# Reading a Helical Minibinder on Endoribonuclease L-PSP

The target is endoribonuclease L-PSP, a bacterial protein; the sequence here may be one domain of it.

Target sequence: MAKELINPPGTEEIYKNWKFSQAVKVGNTIHVSGQTGFGPDGIPDDIEGQTRLALQSLERVLKEAGASLSDVVATTVYHTDMGEIGKAQSVRDEFFKENYPANTIVGVTALALPQLRIEIQAVAIIA

Where does a binder sit on it? The site joins two kinds of surface. Helices supply Glu12, Glu13, Ile14, Asn17, Trp18, Leu53, Gln56, Ser57, Arg60 and Lys63. Loops supply Pro9, Gly10, Thr11, Phe20, the stretch from Phe38 to Ile43, Leu113 and Gln115. So one patch offers greasy and aromatic side chains, charges of both signs, and exposed backbone.

The binder is a 93-residue helical minibinder, and it is the first baseline.

Starting binder: DIKDEVKKFFRYMAKAAKDGKFGDKIGKKLMSKFADIASKYPDDLEEIKQVVKDAFKDFKKELKDLDKESKEKFYDLARNMQFIVQLFMAKSQ

Its helix 4 does most of the touching, from Asp76 to Lys91. Helix 2 adds Asp24, Lys28 and Ala35, and helix 3 adds Lys53 and Phe56. Every structure here is a model, and every verdict on binding comes from a computed score of the interface, not from an experiment.

## Alanine 35 to arginine

Ala35 sits on the binder's helix 2, where its small side chain rests against the target's Glu13. True or false: alanine 35 to arginine is predicted to cost the binder some of its binding to the target?

False; the mutant is predicted to gain binding, by a large margin, and becomes the baseline. Arg35 still meets Glu13 and now also contacts Asn17, with a hydrogen bond. Elsewhere, Gln86 picks up Ile43 and Leu87 picks up Ile14. The likely reason is reach and charge: a long, positive side chain suits a spot beside a glutamate and a polar asparagine.

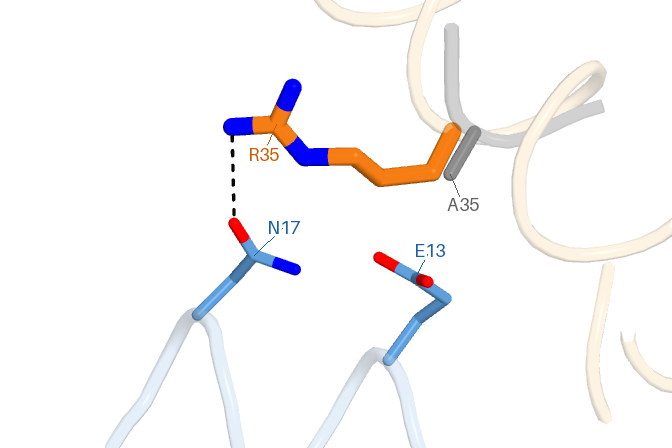
Alanine 35 to arginine in close-up, with the old side chain in gray, the new one in orange, and the target's Glu13 and Asn17 in blue. Throughout, dashed lines are the polar contacts of just the one model drawn; some don't hold up in repeat predictions, and the text doesn't count them.

## Methionine 31 to threonine, tyrosine 75 to glutamate, arginine 79 to methionine

Three swaps arrive together. Met31, on helix 2, only grazes the target's Gly10 and Glu13. Tyr75, on helix 4, lies against Pro40. Arg79, also on helix 4, contacts Phe38, Gly39 and Pro40, and hydrogen-bonds to Ser57 and to the backbone of Phe38, although the target's like-charged Arg60 is close. Is predicted binding lost with this trio?

Yes, it declines sharply, and the baseline stays. The model no longer places the mutant with confidence, so there are no new contacts to read. Methionine cannot make arginine's side-chain hydrogen bonds, which may contribute, but the three swaps cannot be separated.

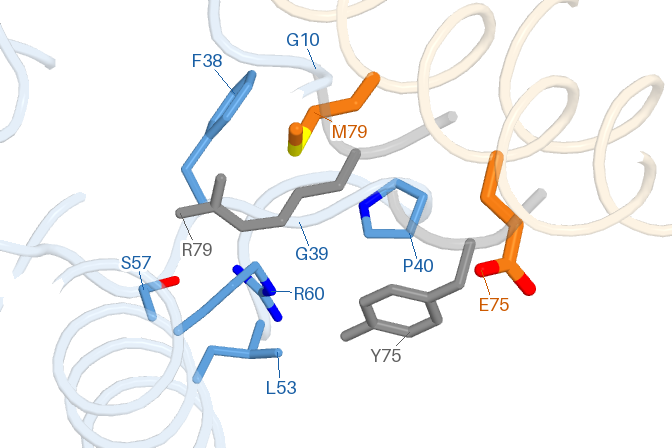
Arginine 79 to methionine and tyrosine 75 to glutamate, drawn with the target's Gly10, Phe38, Gly39, Pro40, Leu53, Ser57 and Arg60.

## Lysine 8 to leucine, leucine 87 to methionine

Lys8, on helix 1, has no steady contact with the target. Leu87, on helix 4, touches the target's Ile14 and Trp18. Does the double mutant lose predicted affinity for the target?

No, it is predicted to gain affinity, plainly, and it becomes the baseline. Met87 keeps Trp18 and trades Ile14 for Leu113. Around it, Asn80 now reaches Ile14 and Phe83 reaches Trp18 and Phe20, while Gln86 lets go of Leu113. Perhaps methionine's flexible, greasy chain suits this hydrophobic pocket, though the swap at position 8 came along too.

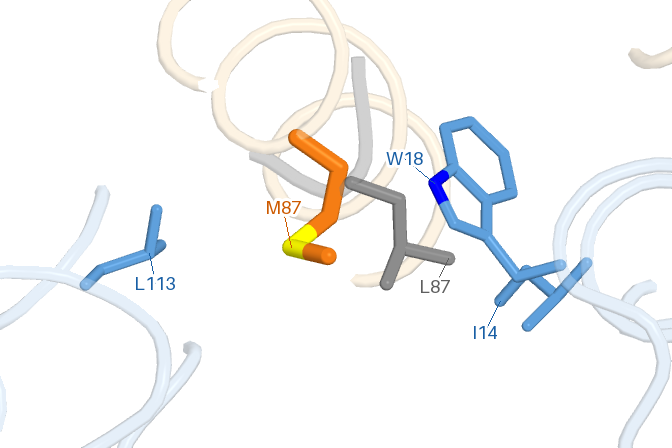
Leucine 87 to methionine, drawn with the target's Ile14, Trp18 and Leu113.

## Arginine 79 to alanine, glutamine 82 to tyrosine, isoleucine 84 to tryptophan

All three positions are on helix 4. Arg79 touches the target's Phe38 and Gly39. Gln82 contacts Pro40 and Gly42, and its side chain hydrogen-bonds to the backbone of Pro40. Ile84 leans on Trp18. True or false: this triple swap is expected to cost the binder some of its binding?

True; a large loss is predicted, and the baseline is kept. No trustworthy placement of the mutant emerges. One swap removes a long, charged side chain and two bring in bulky aromatics; any of these could be at fault, and the contacts cannot say which.

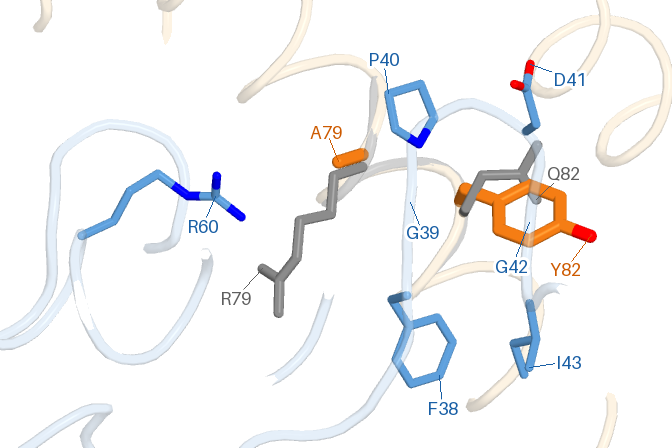
Glutamine 82 to tyrosine and arginine 79 to alanine, with the mutant laid onto the earlier design's pose and the target's Phe38, Gly39, Pro40, Asp41, Gly42, Ile43 and Arg60 drawn.

## Phenylalanine 9 to leucine, tyrosine 75 to phenylalanine, glutamine 86 to tyrosine

Phe9, on helix 1, makes no steady contact with the target. On helix 4, Tyr75 touches the target's Pro40, and Gln86 touches Phe38 and Ile43. Is predicted binding lost with these swaps?

No, it is plainly gained, and this mutant is the new baseline. Phe75 holds Pro40 and adds Arg60. Tyr86 spreads over Phe38, Gly42, Ile43, Leu113 and Gln115, and its side chain hydrogen-bonds to the backbone of Ile43. A larger aromatic ring that keeps a polar group plausibly suits this mixed surface, though the gain belongs to the set.

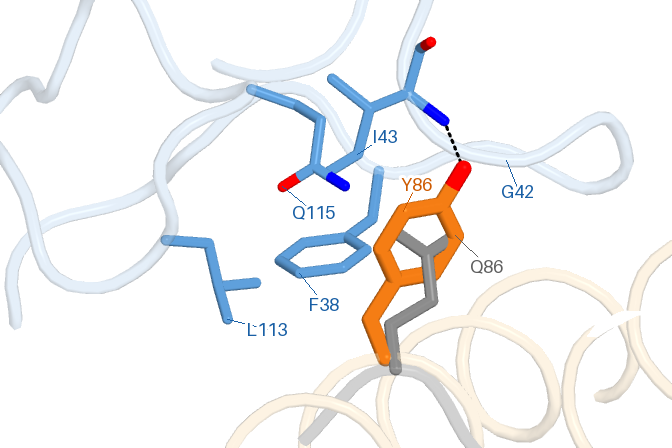
Glutamine 86 to tyrosine, drawn with the target's Phe38, Gly42, Ile43, Leu113 and Gln115.

## Tyrosine 12 to histidine, glutamine 82 to methionine, methionine 87 to leucine

Tyr12, on helix 1, has no steady target contact. Gln82 still touches the target's Pro40 and Gly42 and bonds to the backbone of Pro40; Met87 touches Trp18 and Leu113. Does this mutant lose predicted affinity?

Yes, a great deal, so the baseline holds. Met82 keeps only Gly42, and Leu87 returns to Ile14 and Trp18. Arg79 loses its bond to the backbone of Phe38, and Phe83 loses Trp18. Methionine's side chain cannot replace glutamine's hydrogen bond, a likely part of the cost, but not one this trio isolates.

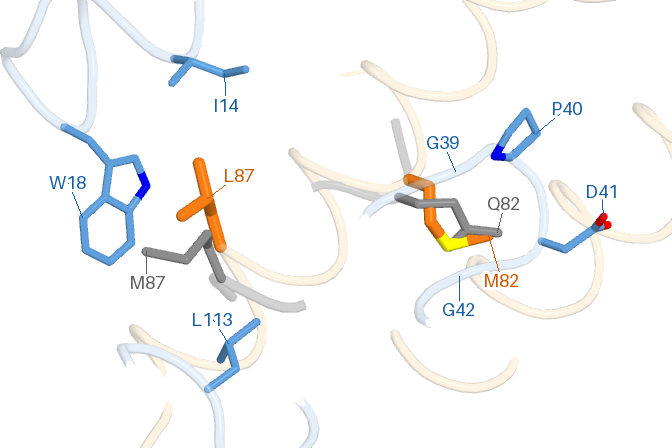
Glutamine 82 to methionine and methionine 87 to leucine, drawn with the target's Ile14, Trp18, Gly39, Pro40, Asp41, Gly42 and Leu113.

## Methionine 31 to phenylalanine, arginine 35 to leucine, arginine 79 to glutamine

In the baseline, Met31 rests on the target's Gly10, and Arg35 on Glu13 and Asn17. Arg79 contacts Phe38, Gly39 and Ser57, with hydrogen bonds to Ser57 and to the backbone of Phe38 and Leu53. True or false: these swaps are predicted to cost binding?

True; the predicted loss is large, and the baseline remains. Again the model settles on no reliable pose. Two positive charges disappear, one of them beside the target's Glu13, which may weaken the fit; the separate contributions stay unknown.

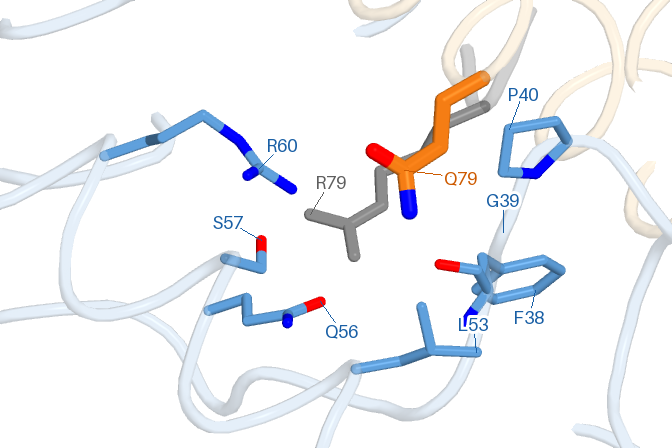
Arginine 79 to glutamine, with the mutant laid onto the earlier design's pose and the target's Phe38, Gly39, Pro40, Leu53, Gln56, Ser57 and Arg60 drawn.

## Glutamine 82 to lysine, phenylalanine 83 to valine, methionine 87 to isoleucine

Gln82 and Met87 have the contacts already described. Between them, Phe83 touches four target residues: Ile14, Trp18, Phe20 and Phe38. Is predicted binding lost when all three change?

Yes, heavily, and the baseline is unchanged. The mutant's placement is too uncertain to interpret. Valine is much smaller than phenylalanine and has no ring, so it probably fills less of this greasy, aromatic area, but two other swaps share the blame.

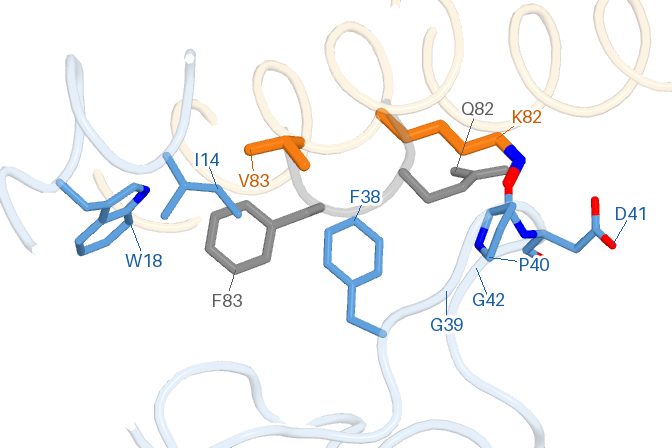
Glutamine 82 to lysine and phenylalanine 83 to valine, drawn with the target's Ile14, Trp18, Phe38, Gly39, Pro40, Asp41 and Gly42.

## Phenylalanine 83 to leucine

Now Phe83 changes alone, to a side chain that is still greasy. Does the mutant lose predicted affinity for the target?

Yes, by a wide margin, and the baseline stays. Leu83 keeps Ile14 and Phe38 but gives up Trp18 and Phe20. Met87 gains Phe20 and Lys91 gains Trp18, yet Tyr86 loses its bond to the backbone of Ile43. The inference is that greasiness alone is not enough here: the aromatic ring matters.

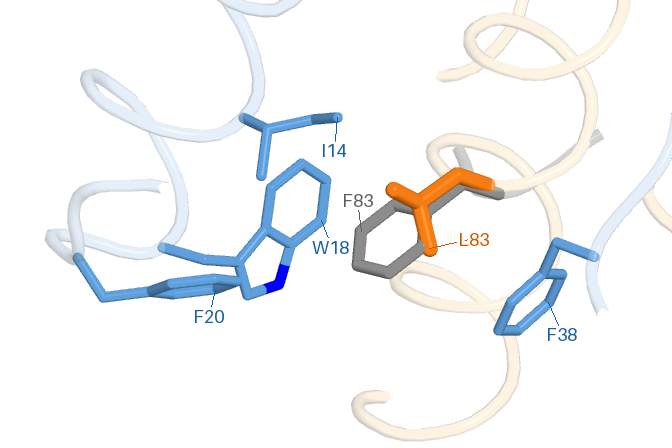
Phenylalanine 83 to leucine, drawn with the target's Ile14, Trp18, Phe20 and Phe38.

## Glutamine 82 to methionine, isoleucine 84 to leucine

Gln82 holds the target's Pro40 and Gly42, and Ile84 touches Trp18. True or false: this pair is expected to cost the binder some binding?

True; predicted binding falls plainly, though less drastically than in the other losses so far. The baseline stands. Met82 keeps Gly42 but loses Pro40 and the hydrogen bond to its backbone. Leu84 keeps Trp18 and adds Glu13, while Phe83 drops Trp18 and Phe20. The missing polar group at 82 is a reasonable suspect, not a proven one.

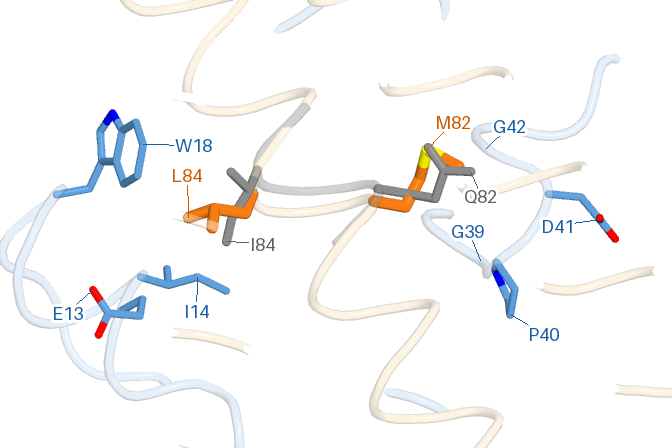
Glutamine 82 to methionine and isoleucine 84 to leucine, drawn with the target's Glu13, Ile14, Trp18, Gly39, Pro40, Asp41 and Gly42.

## Leucine 77 to threonine, arginine 79 to isoleucine

Leu77, on helix 4, has only a marginal touch on the target's Gly10. Arg79 keeps its hydrogen bonds to Ser57 and to the backbone of Phe38 and Leu53. Is predicted binding lost with this pair?

Yes, severely, and the baseline is retained. No dependable pose remains. Isoleucine offers neither arginine's charge nor its side-chain hydrogen bonds, which plausibly hurts, although threonine 77 is present as well.

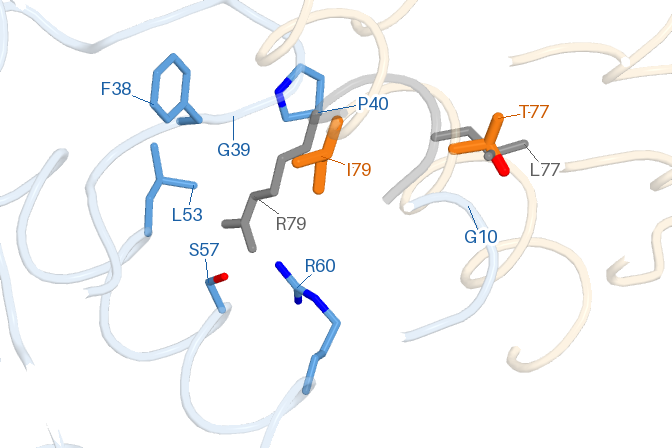
Arginine 79 to isoleucine and leucine 77 to threonine, with the mutant laid onto the earlier design's pose and the target's Gly10, Phe38, Gly39, Pro40, Leu53, Ser57 and Arg60 drawn.

## Tyrosine 12 to histidine, tyrosine 41 to asparagine

Neither Tyr12, on helix 1, nor Tyr41, in a loop, has a steady contact with the target. Does the mutant lose predicted affinity?

Yes, it loses much of it, and the baseline holds. Yet His12 gains a hydrogen bond to the target's Glu13, and Glu72 gains a salt bridge with Lys63. Against that, Asp24, Lys28 and Met31 lose Pro9, Glu12 and Gly10. The contacts do not explain why two swaps away from the interface should do this.

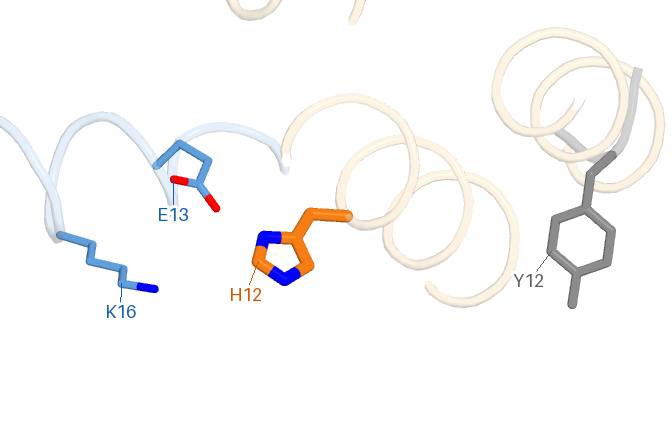
Tyrosine 12 to histidine, with the old binder laid onto the new pose and the target's Glu13 and Lys16 drawn.

## Isoleucine 48 to leucine, asparagine 80 to aspartate

Ile48, on helix 3, has no steady target contact. Asn80, on helix 4, touches the target's Ile14 and hydrogen-bonds to the backbone of Gly10. True or false: the pair is predicted to cost binding?

True; the predicted loss is large, and the baseline survives. The binder shifts on the target. Asp80 now touches Pro8 and forms a salt bridge with Arg60, while helix 2 loses Pro9, Glu12 and Gly10. The negative charge probably favors Arg60 over asparagine's old place, and the new bridge does not appear to repay the loss.

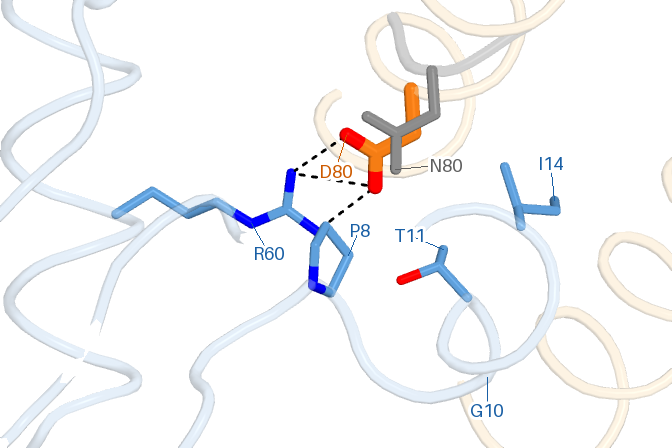
Asparagine 80 to aspartate, drawn with the target's Pro8, Gly10, Thr11, Ile14 and Arg60.

## Glutamine 82 to methionine, phenylalanine 83 to glutamate

Gln82 holds the target's Pro40 and Gly42; Phe83 sits among Ile14, Trp18, Phe20 and Phe38. Is predicted binding lost?

Yes, by a large margin, and the baseline stays. The pose moves: Met82 keeps just Pro40, Glu83 keeps just Phe38, and helix 2 loses the same three contacts as before. Arg11 does gain a salt bridge with Glu13. A negative charge is a poor match for a greasy, aromatic surface, a likely contributor here.

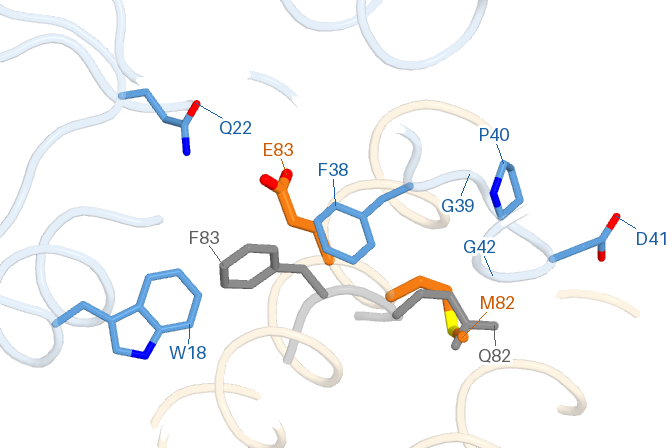
Phenylalanine 83 to glutamate and glutamine 82 to methionine, drawn with the target's Trp18, Gln22, Phe38, Gly39, Pro40, Asp41 and Gly42.

## Leucine 77 to valine, glutamine 82 to serine, methionine 87 to tyrosine

Leu77 barely reaches the target's Gly10, Gln82 bonds to the backbone of Pro40, and Met87 touches Trp18 and Leu113. Does this mutant lose predicted affinity?

Yes, substantially, and the baseline is kept. Ser82 retains the backbone bond but now touches Phe38 instead of Pro40 and Gly42. Tyr87 meets Asn17 and Trp18, losing Leu113. The whole pose shifts, and which swap drives it is unclear.

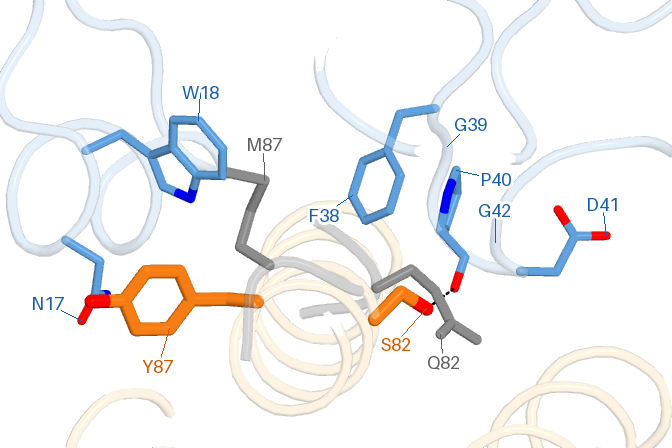
Glutamine 82 to serine and methionine 87 to tyrosine, drawn with the target's Asn17, Trp18, Phe38, Gly39, Pro40, Asp41 and Gly42.

## Arginine 79 to tyrosine, tyrosine 86 to phenylalanine

Arg79 has its three hydrogen-bonding partners, Ser57 and the backbone of Phe38 and Leu53. Tyr86 has its broad contact and its bond to the backbone of Ile43. True or false: changing both is predicted to cost binding?

True; much of the predicted binding is lost, and the baseline stays. Tyr79 keeps Ser57 and touches Phe38, Gly39, Pro40 and Arg60, but loses both backbone bonds. Phe86 touches Phe38, Ala112, Leu113 and Leu116, without the bond to Ile43. Lost polar groups are the likely common thread, though the two swaps remain unseparated.

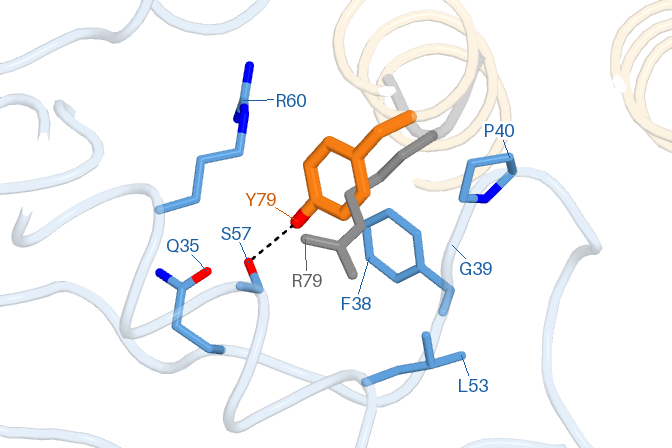
Arginine 79 to tyrosine, drawn with the target's Gln35, Phe38, Gly39, Pro40, Leu53, Ser57 and Arg60.

## The best design

The overall best is the baseline that carries arginine 35, leucine 8, methionine 87, leucine 9, phenylalanine 75 and tyrosine 86. Its predicted binding is far better than the starting binder's, and its modelled interface is confident.

Final binder: DIKDEVKLLFRYMAKAAKDGKFGDKIGKKLMSKFRDIASKYPDDLEEIKQVVKDAFKDFKKELKDLDKESKEKFFDLARNMQFIVYMFMAKSQ

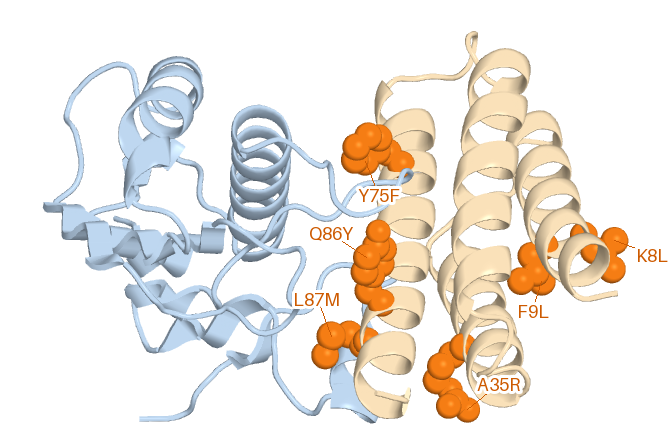
The whole final complex, with the target in pale blue, the binder in pale orange, and the side chains that differ from the start as orange spheres.

## What this target wants from a binder

What do the predictions favor? First, an aromatic ring at position 83, facing Ile14, Trp18, Phe20 and Phe38. This is the clearest lesson, because leucine alone is enough to cause a large predicted loss. Valine and glutamate also fare badly, in company.

Second, a long, positive side chain at 35, near Glu13 and Asn17. Arginine earns that gain alone.

Third, polar side chains that reach the loop from Phe38 to Ile43. Arg79 and Gln82 both bond to its backbone, and every mutant that replaces either one is predicted to do worse. Those swaps always came in groups, so the preference is strong but not isolated. Serine at 82 and tyrosine at 79 also warn that keeping one hydrogen bond may not be enough.

Fourth, and more tentatively, tyrosine at 86, methionine at 87, phenylalanine at 75 and a neutral asparagine at 80. Each is supported only by mutants with several swaps.

What is best avoided? The predictions speak against shrinking the ring at 83 or putting charge there, and they give no support for greasy replacements at 79 or 82. They also advise caution away from the interface, since the pair at 12 and 41 fares badly for reasons the contacts do not show.